The surface that this nanobody covered belonged to an HTH psq-type domain-containing protein from Desulfocurvibacter africanus. It took in a helical face rich in charged side chains, the adjoining loops, and a partly nonpolar patch beside short strands.

Target sequence: MSGLKERQAQAVWGVAMPDWVQALAREVDAGRSQASLARALGYCAATISQVLANKYPGNLARMEIRVRAVIMSSRVDCPELGEITGLECLDQQRRPFSSASGRAVRLWRACQACERNLQNKEGGA

Starting nanobody: QVQLQESGGGLVQPGGSLRLSCAASGSISSDFNDGWYRQPPGKQREWVATIFAPGYTDYADSVKGRFAISRDNAKNTVYLQMNDLKPEDTAVYYCNANNNFRRSWGQGTQVTVSS

Predicted structure:
């Protein structure tokens, strides 16, 4: 049985509402405030409201990756680390370069070039 | 497929502590985000805390510094340690396991903080 926020999102997104938008709406219906969700996702509350209303003007592909990692417990196959959670992948993307070991250098370089790196989702480089 | 059962609720005085447990009868492995929610009397259910699949935690502002969520994967059990309890913490507490739109709820356990 769908909650109010999910029904409202469905009405504005239509039958093709993405599964990650549905997941976001379900968090609100479960009792998590949009402000709390925004903080967890690295956005402001207005952004969450805009996405649920199908009015977000920003990068939906970037937001999808964050929602899948934070809300949907996504996993990814990292070329260097094997299967890891989406959260671990996002955390690795934010780490600065480290020359602590050859493995650390390889990981950083691979991550910077990776298709999954959010920097590369905003048009590259 | 995942069945959840809370325990550990009860009546406690302000400033007291309780530890809630949430035992699972299915797999709640690293693929699930586990959480606690509560429903105060006459109010909507509200989020309290989450422990994410890799072990990161996050808390509602109203409970930060007082509550701690943890997980014991060997026992398929999630805990909520509640310290410095206040009357506004009075609610039915529900545990929750969530992964890929599958969301399982427990039956709830009553916590009452009263003099």
């Amino acid at each position: 049985m769908s909650g109010l926020k999910e029904r409202q999102a469905q009405a504005v997104w239509g039958v093709a509402m993405p599964d990650w938008v549905q997941a976001l709406a379900r968090e609100v219906d479960a009792g998590r405030s949009q402000a709390s969700l925004a903080r967890a996702l690295g956005y402001c509350a207005a952004t969450i409201s805009q996405v649920l209303a199908n009015k977000y003007p920003g990068n939906l592909a970037r937001m999808e990756i964050r929602v899948r990692a934070v809300i949907m417990s996504s996993r990814v196959d990292c070329p260097e680390l094997g299967e890891i959670t989406g959260l671990e992948c996002l955390d690795q993307q934010r780490r600065p370069f480290s020359s602590a070991s050859g493995r650390a250098v390889r990981l950083w370089r691979a991550c910077q070039a990776c298709e999954r790196n959010l920097q590369n989702k905003e048009g590259g480089a | 497929q995942v069945q959840l059962q809370e325990s550990g609720g009860g009546l406690v005085q302000p400033g007291g502590s309780l530890r809630l447990s949430c035992a699972a009868s299915g797999s709640i492995s690293s693929d699930f985000n586990d959480g606690w929610y509560r429903q105060p009397p006459g109010k909507q259910r509200e989020w309290v805390a989450t422990i994410f699949a890799p072990g990161y935690t996050d808390y509602a502002d109203s409970v930060k510094g007082r509550f701690a969520i943890s997980r014991d994967n060997a026992k398929n059990t999630v805990y909520l340690q509640m310290n410095d309890l206040k009357p506004e913490d009075t609610a039915v507490y529900y545990c929750n396991a969530n992964n890929n739109f599958r969301r399982s709820w427990g039956q709830g356990t009553q916590v009452t903080v009263s003099s």

Every structure and binding outcome here was computed, and none was measured. Numbering is sequential along each chain, without antibody conventions.

At the start, the binder's CDR3 lay along the target helix from D19 to A30, CDR1 met target V70, S73 and R75, and CDR2 reached target L87 and R32. Framework residues covered target A30 and G31. Each trial made two replacements in the baseline, the best design so far, which was initially the starting nanobody. Replaced residues are always the binder's, and their partners the target's.

## Trial 1: N98→F and N100→L

In CDR3, N98 hydrogen-bonded to target E27, while N100 grazed M72. Predicted binding suffered with these replacements. L100 gained contacts with D19, M72 and R26, but F98 merely rested against E27, and CDR1 and CDR2 lost contacts. Trading a hydrogen bond to a carboxylate for a nonpolar ring may have been costly.

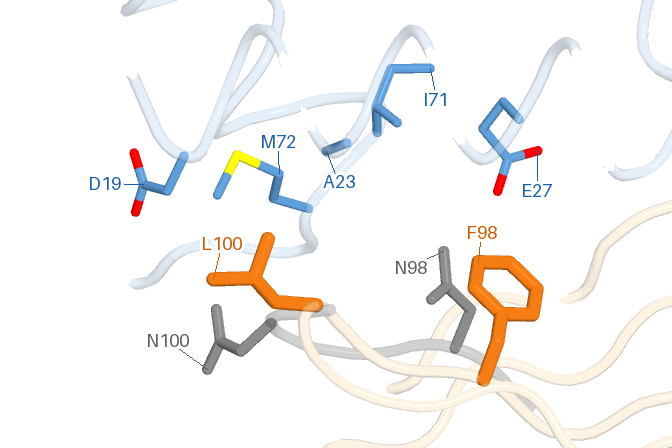
N98→F and N100→L near target D19, E27 and M72, with old side chains gray, new ones orange and target residues blue. Here and below, any dashes link polar atoms that lie close in one sampled model; the text goes by what most predictions agree on, which may be fewer bonds.

## Trial 2: T50→N and N99→L

T50 in CDR2 brushed target R32, and N99 in CDR3 brushed M72 and S73. Modelled binding was greatly diminished. N50 hydrogen-bonded to R32, L99 had no stable partner, and binder F101 left target D19. These small shifts did not explain so large a loss.

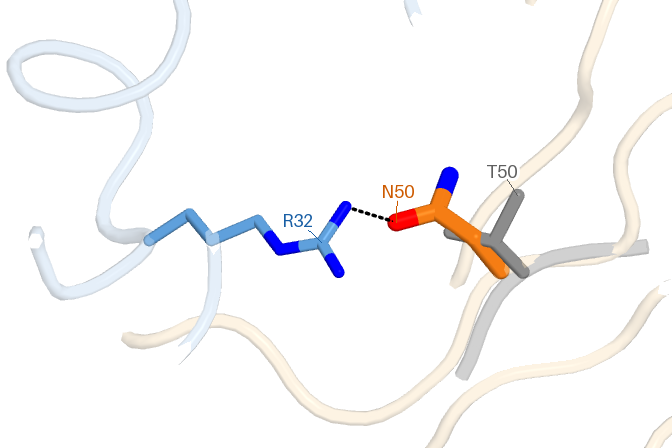
T50→N beside target R32.

## Trial 3: P54→S and D58→E

In CDR2, P54 lay against target T85, L87 and E88, and D58 formed salt bridges with R32 and R39. The pair was expected to lower affinity sharply. No reliable pose emerged. Serine might have loosened a loop that proline had stiffened, though the longer acid could also have contributed.

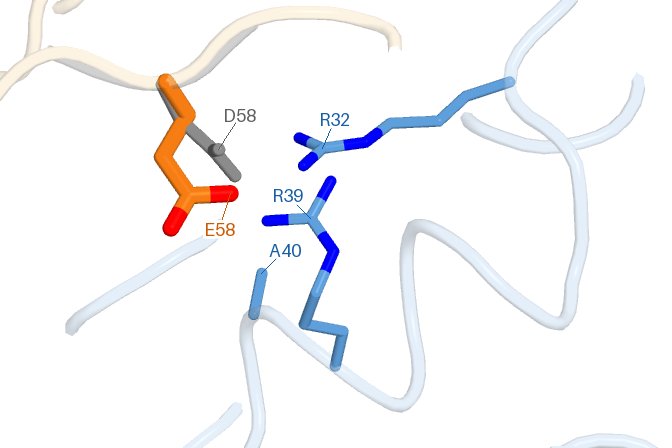
D58→E, overlaid on the baseline pose, near target R32 and R39.

## Trial 4: N33→L and F52→W

N33 in CDR1 hydrogen-bonded to target S73 and the V70 backbone, while F52 in CDR2 rested on V70 and L87. With both replaced, predicted affinity fell steeply. The binder could not be placed with confidence. Leucine's side chain cannot form hydrogen bonds, and tryptophan may have been too bulky.

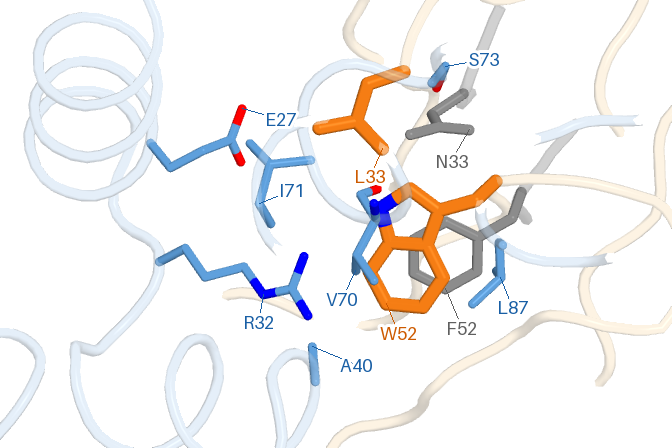
N33→L and F52→W near target V70, S73 and L87.

## Trial 5: P54→N and D58→E

P54 again gave up its place against target T85, L87 and E88, and D58 its pairing with R32 and R39. Computed binding suffered. N54 retained T85 and L87, and E58 bridged only to R32. Despite a new bond from binder N33 to the I71 backbone, the thinner CDR2 contacts may have mattered more.

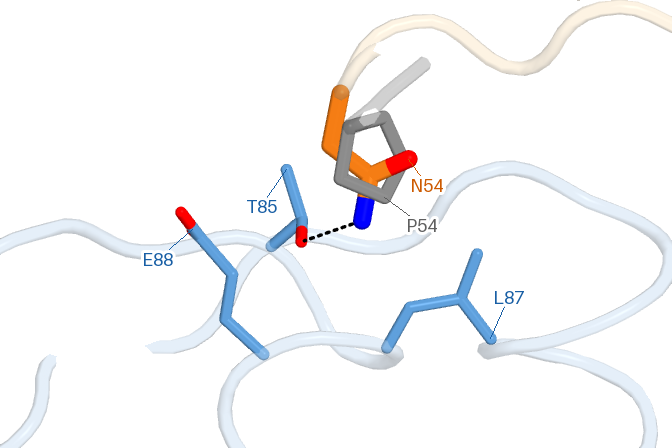
P54→N beside target T85, L87 and E88.

## Trial 6: D31→L and P54→R

D31 in CDR1 formed a salt bridge with target R75, and P54 sat on the patch around L87. Predicted binding was severely diminished. The model found no dependable arrangement. Removing a charge pair or crowding the proline's site could each have been responsible.

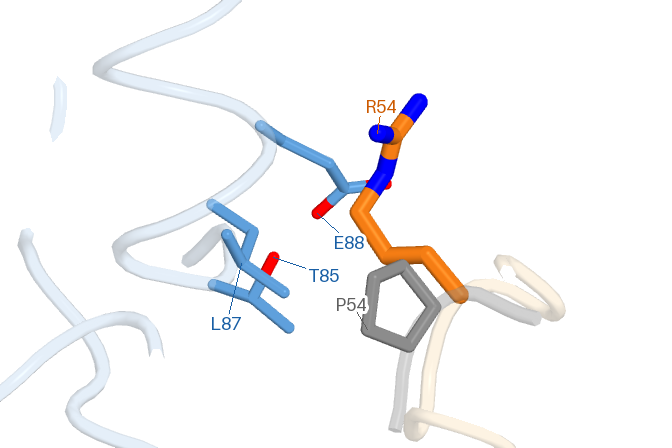
P54→R, overlaid on the baseline pose, near target T85, L87 and E88.

## Trial 7: Y56→H and R103→S

Y56 in CDR2 leaned on target L87, while R103 in CDR3 paired with E27 and touched A30. These replacements were expected to reduce affinity greatly. The pose was uncertain, so any cause was conjectural, but serine could not have preserved the salt bridge.

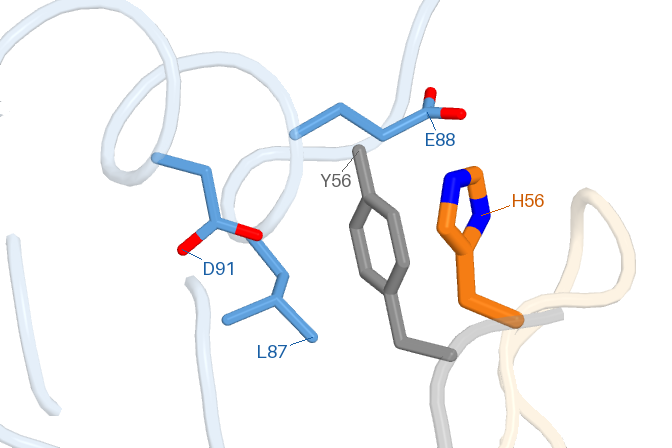
Y56→H near target L87, E88 and D91.

## Trial 8: S30→K and R103→G

S30 in CDR1 skimmed target R75, and R103 met E27 and A30. With this pair, modelled affinity dropped far below the baseline. No convincing complex formed. Lysine may have been repelled by R75, while glycine removed this baseline's salt bridge to E27.

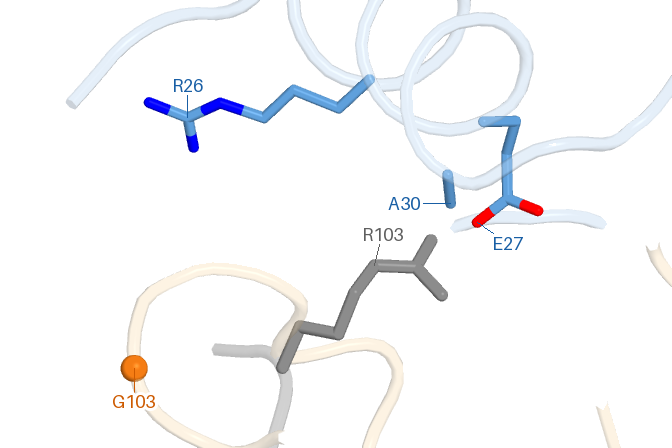
R103→G, overlaid on the baseline pose, near target R26, E27 and A30.

## Trial 9: N98→R and F101→L

N98 hydrogen-bonded to target E27, and F101 in CDR3 spread across D19, Q22, A23, R26 and M72. Predicted binding improved, and both replacements entered the baseline. R98 formed a salt bridge with E27 and a hydrogen bond to the I71 backbone. L101 covered Q22 and A23, and its backbone bonded to R26. Better charge pairing was a plausible cause, though neither replacement was tested alone.

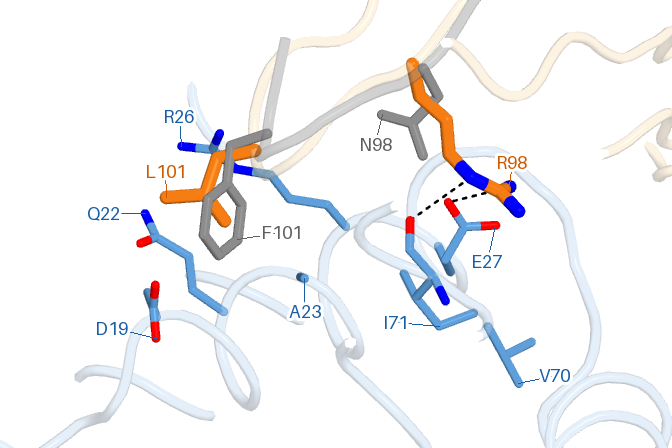
N98→R and F101→L near target Q22, A23, R26, E27 and I71.

## Trial 10: F32→K and L101→V

F32 in CDR1 scarcely reached target S73, while L101 lay on Q22 and A23 and bonded to R26. Computed binding was essentially unaffected, and the baseline stood. K32 remained peripheral. V101 touched D19 and A23 and kept the backbone bond, suggesting that a smaller aliphatic residue sufficed.

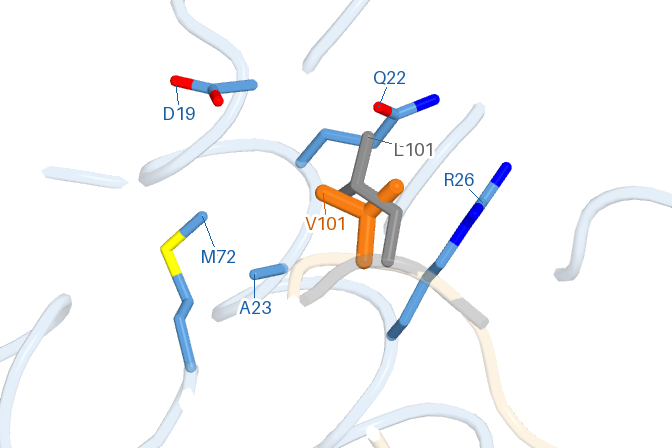
L101→V near target D19, Q22, A23 and R26.

## Trial 11: P54→G and Y56→M

P54 and Y56 both bore on target L87, with the proline also meeting T85 and E88. Replacing them was expected to lower affinity. G54 made no lasting contact, and M56 only brushed L87. Uncovering this nonpolar side chain probably outweighed a new bond from binder N33 to the I71 backbone.

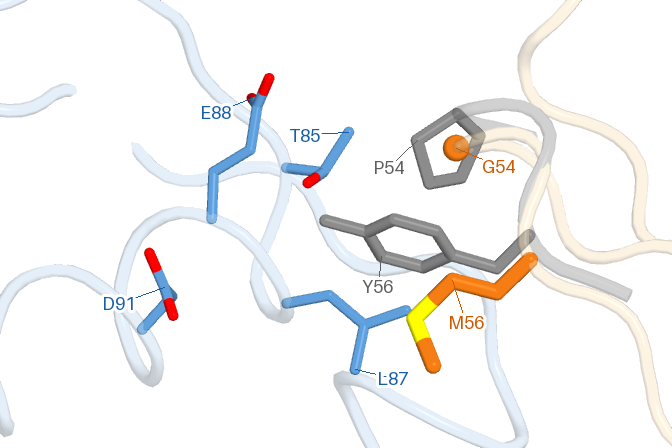
P54→G and Y56→M near target T85, L87 and E88.

## Trial 12: P54→Y and Y56→M

The same two residues over target L87 were replaced, now with an aromatic ring at position 54. Predicted affinity decreased. Y54 reached L87 and E88 but not T85, and M56 had no consistent partner. Added bulk apparently could not reproduce the original fit.

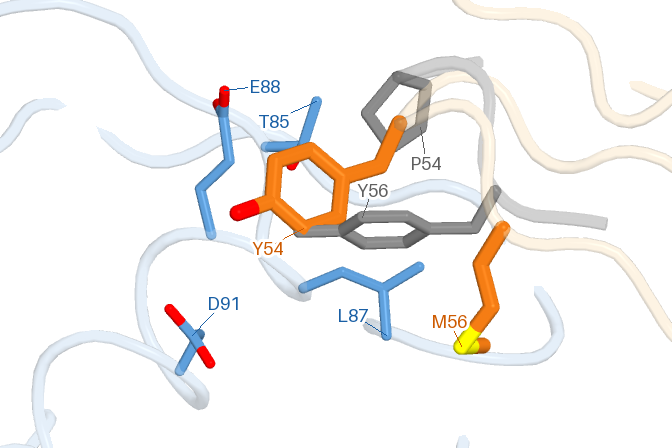
P54→Y and Y56→M near target T85, L87 and E88.

## Trial 13: N33→S and L101→Y

N33 bonded to target V70 and S73, while L101 engaged Q22, A23 and R26. Modelled binding suffered heavily. S33 only grazed S73, and Y101 lost steady contact. Binder D61 gained a salt bridge to R39, but binder D31 lost S73 and R75. The interface seemed to have loosened at both CDR1 and CDR3.

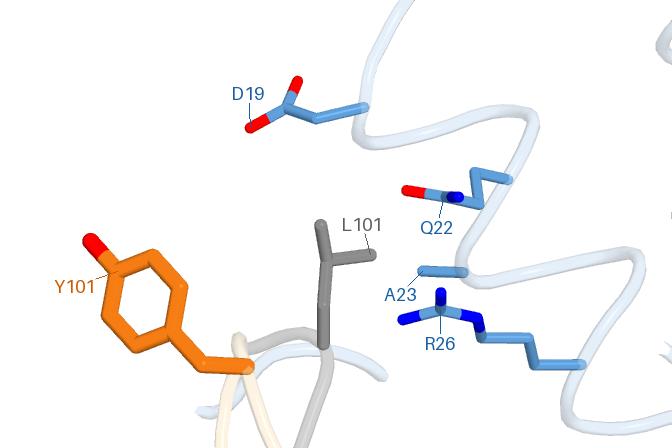
L101→Y near target D19, Q22, A23 and R26.

## Trial 14: P54→H and R103→L

P54 rested on target T85, L87 and E88, and R103 met E27 and A30. Predicted binding was much diminished. H54 kept the proline's partners and hydrogen-bonded to T85, while L103 lost the salt bridge. Although new hydrogen bonds appeared elsewhere, binder F52 and Y56 both left L87, and R98 lost its bond to I71. Histidine may have displaced its neighbors.

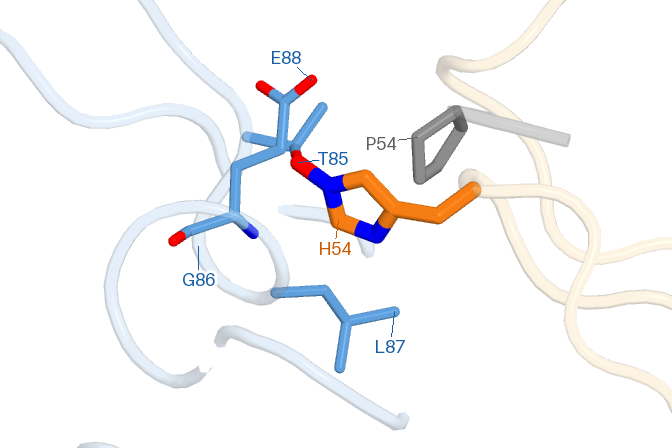
P54→H beside target T85, G86, L87 and E88.

## Trial 15: F52→Y and N100→G

F52 covered target V70 and L87, and N100 shared a backbone hydrogen bond with M72. The pair was expected to raise affinity, and both were carried forward. Y52 preserved the packing and added a hydrogen bond to R32, while G100 kept the backbone bond. The hydroxyl offered a likely explanation, though glycine's flexibility might also have helped.

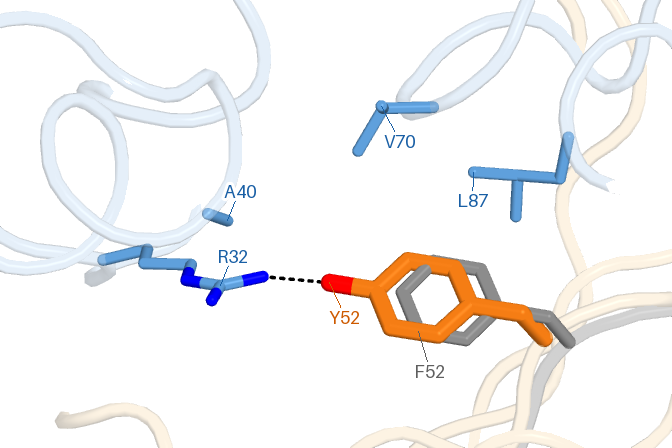
F52→Y near target R32, V70 and L87.

## Trial 16: R98→M and R103→Y

Both arginines formed salt bridges with target E27, and R98 also engaged I71. With both replaced, predicted affinity stayed about level, and the baseline was retained. M98 lay against R26, E27 and A30, and Y103 against R26. New packing may have offset the lost bridges and the lost backbone bond between binder G100 and target M72.

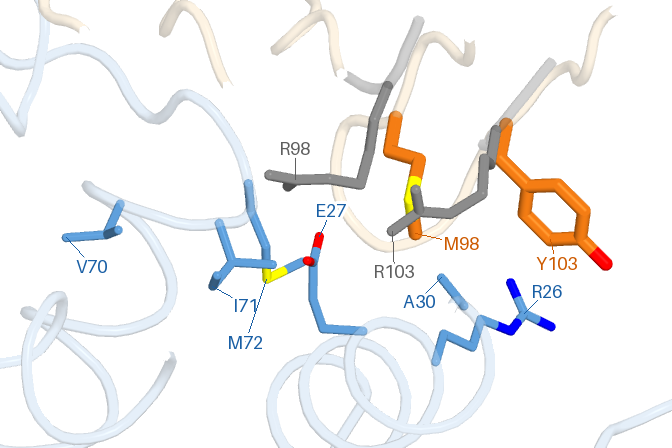
R98→M and R103→Y near target R26, E27, A30 and I71.

## Trial 17: Y56→S and R103→E

Y56 contacted target L87, and R103 paired with E27. Computed binding was little affected, leaving the baseline in place. S56 barely reached L87, E103 had no stable partner, and several hydrogen bonds rearranged. The charge reversal was perhaps tolerated because binder R98 still paired with E27.

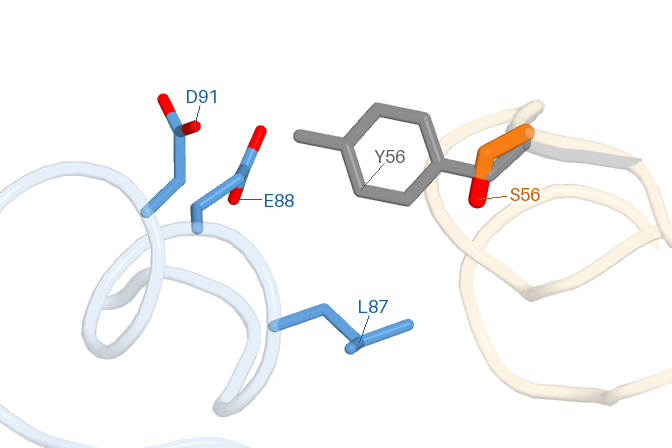
Y56→S near target L87, E88 and D91.

## Trial 18: N33→R and R103→A

N33 bonded to target V70 and S73, and R103 to E27. Predicted binding was largely unchanged, so neither replacement was kept. A103 lost contact, but R33 bridged to E27 and bonded to the I71 backbone in place of binder R98. These gains may have balanced the lost bonds and its proximity to target R32, a like charge.

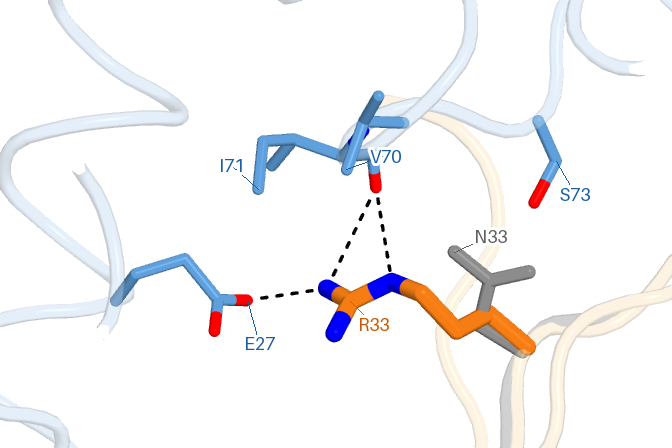
N33→R near target E27, V70, I71 and S73.

## The design and its target

The best design came from trial 15 and carried F52→Y, N98→R, N100→G and F101→L. Its interface was modelled confidently, and its predicted binding was far better than at the start.

Final nanobody: QVQLQESGGGLVQPGGSLRLSCAASGSISSDFNDGWYRQPPGKQREWVATIYAPGYTDYADSVKGRFAISRDNAKNTVYLQMNDLKPEDTAVYYCNARNGLRRSWGQGTQVTVSS

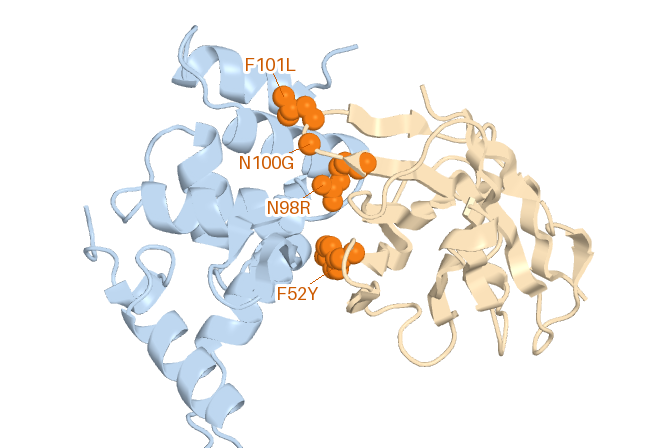
The final complex, with the target pale blue, the binder pale orange and side chains that differ from the start as orange spheres.

The predictions favored arginine at binder position 98 to meet target E27 and the I71 backbone, although methionine with Y103 performed similarly. They favored tyrosine at 52, covering target V70 and L87 while bonding to R32, along with glycine at 100 and leucine or valine at 101 against the helix. Binder D31 and D58 complemented target R75 and R32, and the unaltered framework residues Y37, R45, W47 and W105 covered the region around target A30. Position 33 appeared to need a polar side chain able to reach the target backbone, such as asparagine or arginine.

The predictions argued for keeping P54, since every variant lacking it fared worse, and against tryptophan at 52 or tyrosine at 101. Binder Y56 and R103 became replaceable only in the last baseline. Because all replacements came in pairs, these preferences for individual positions remained inferences.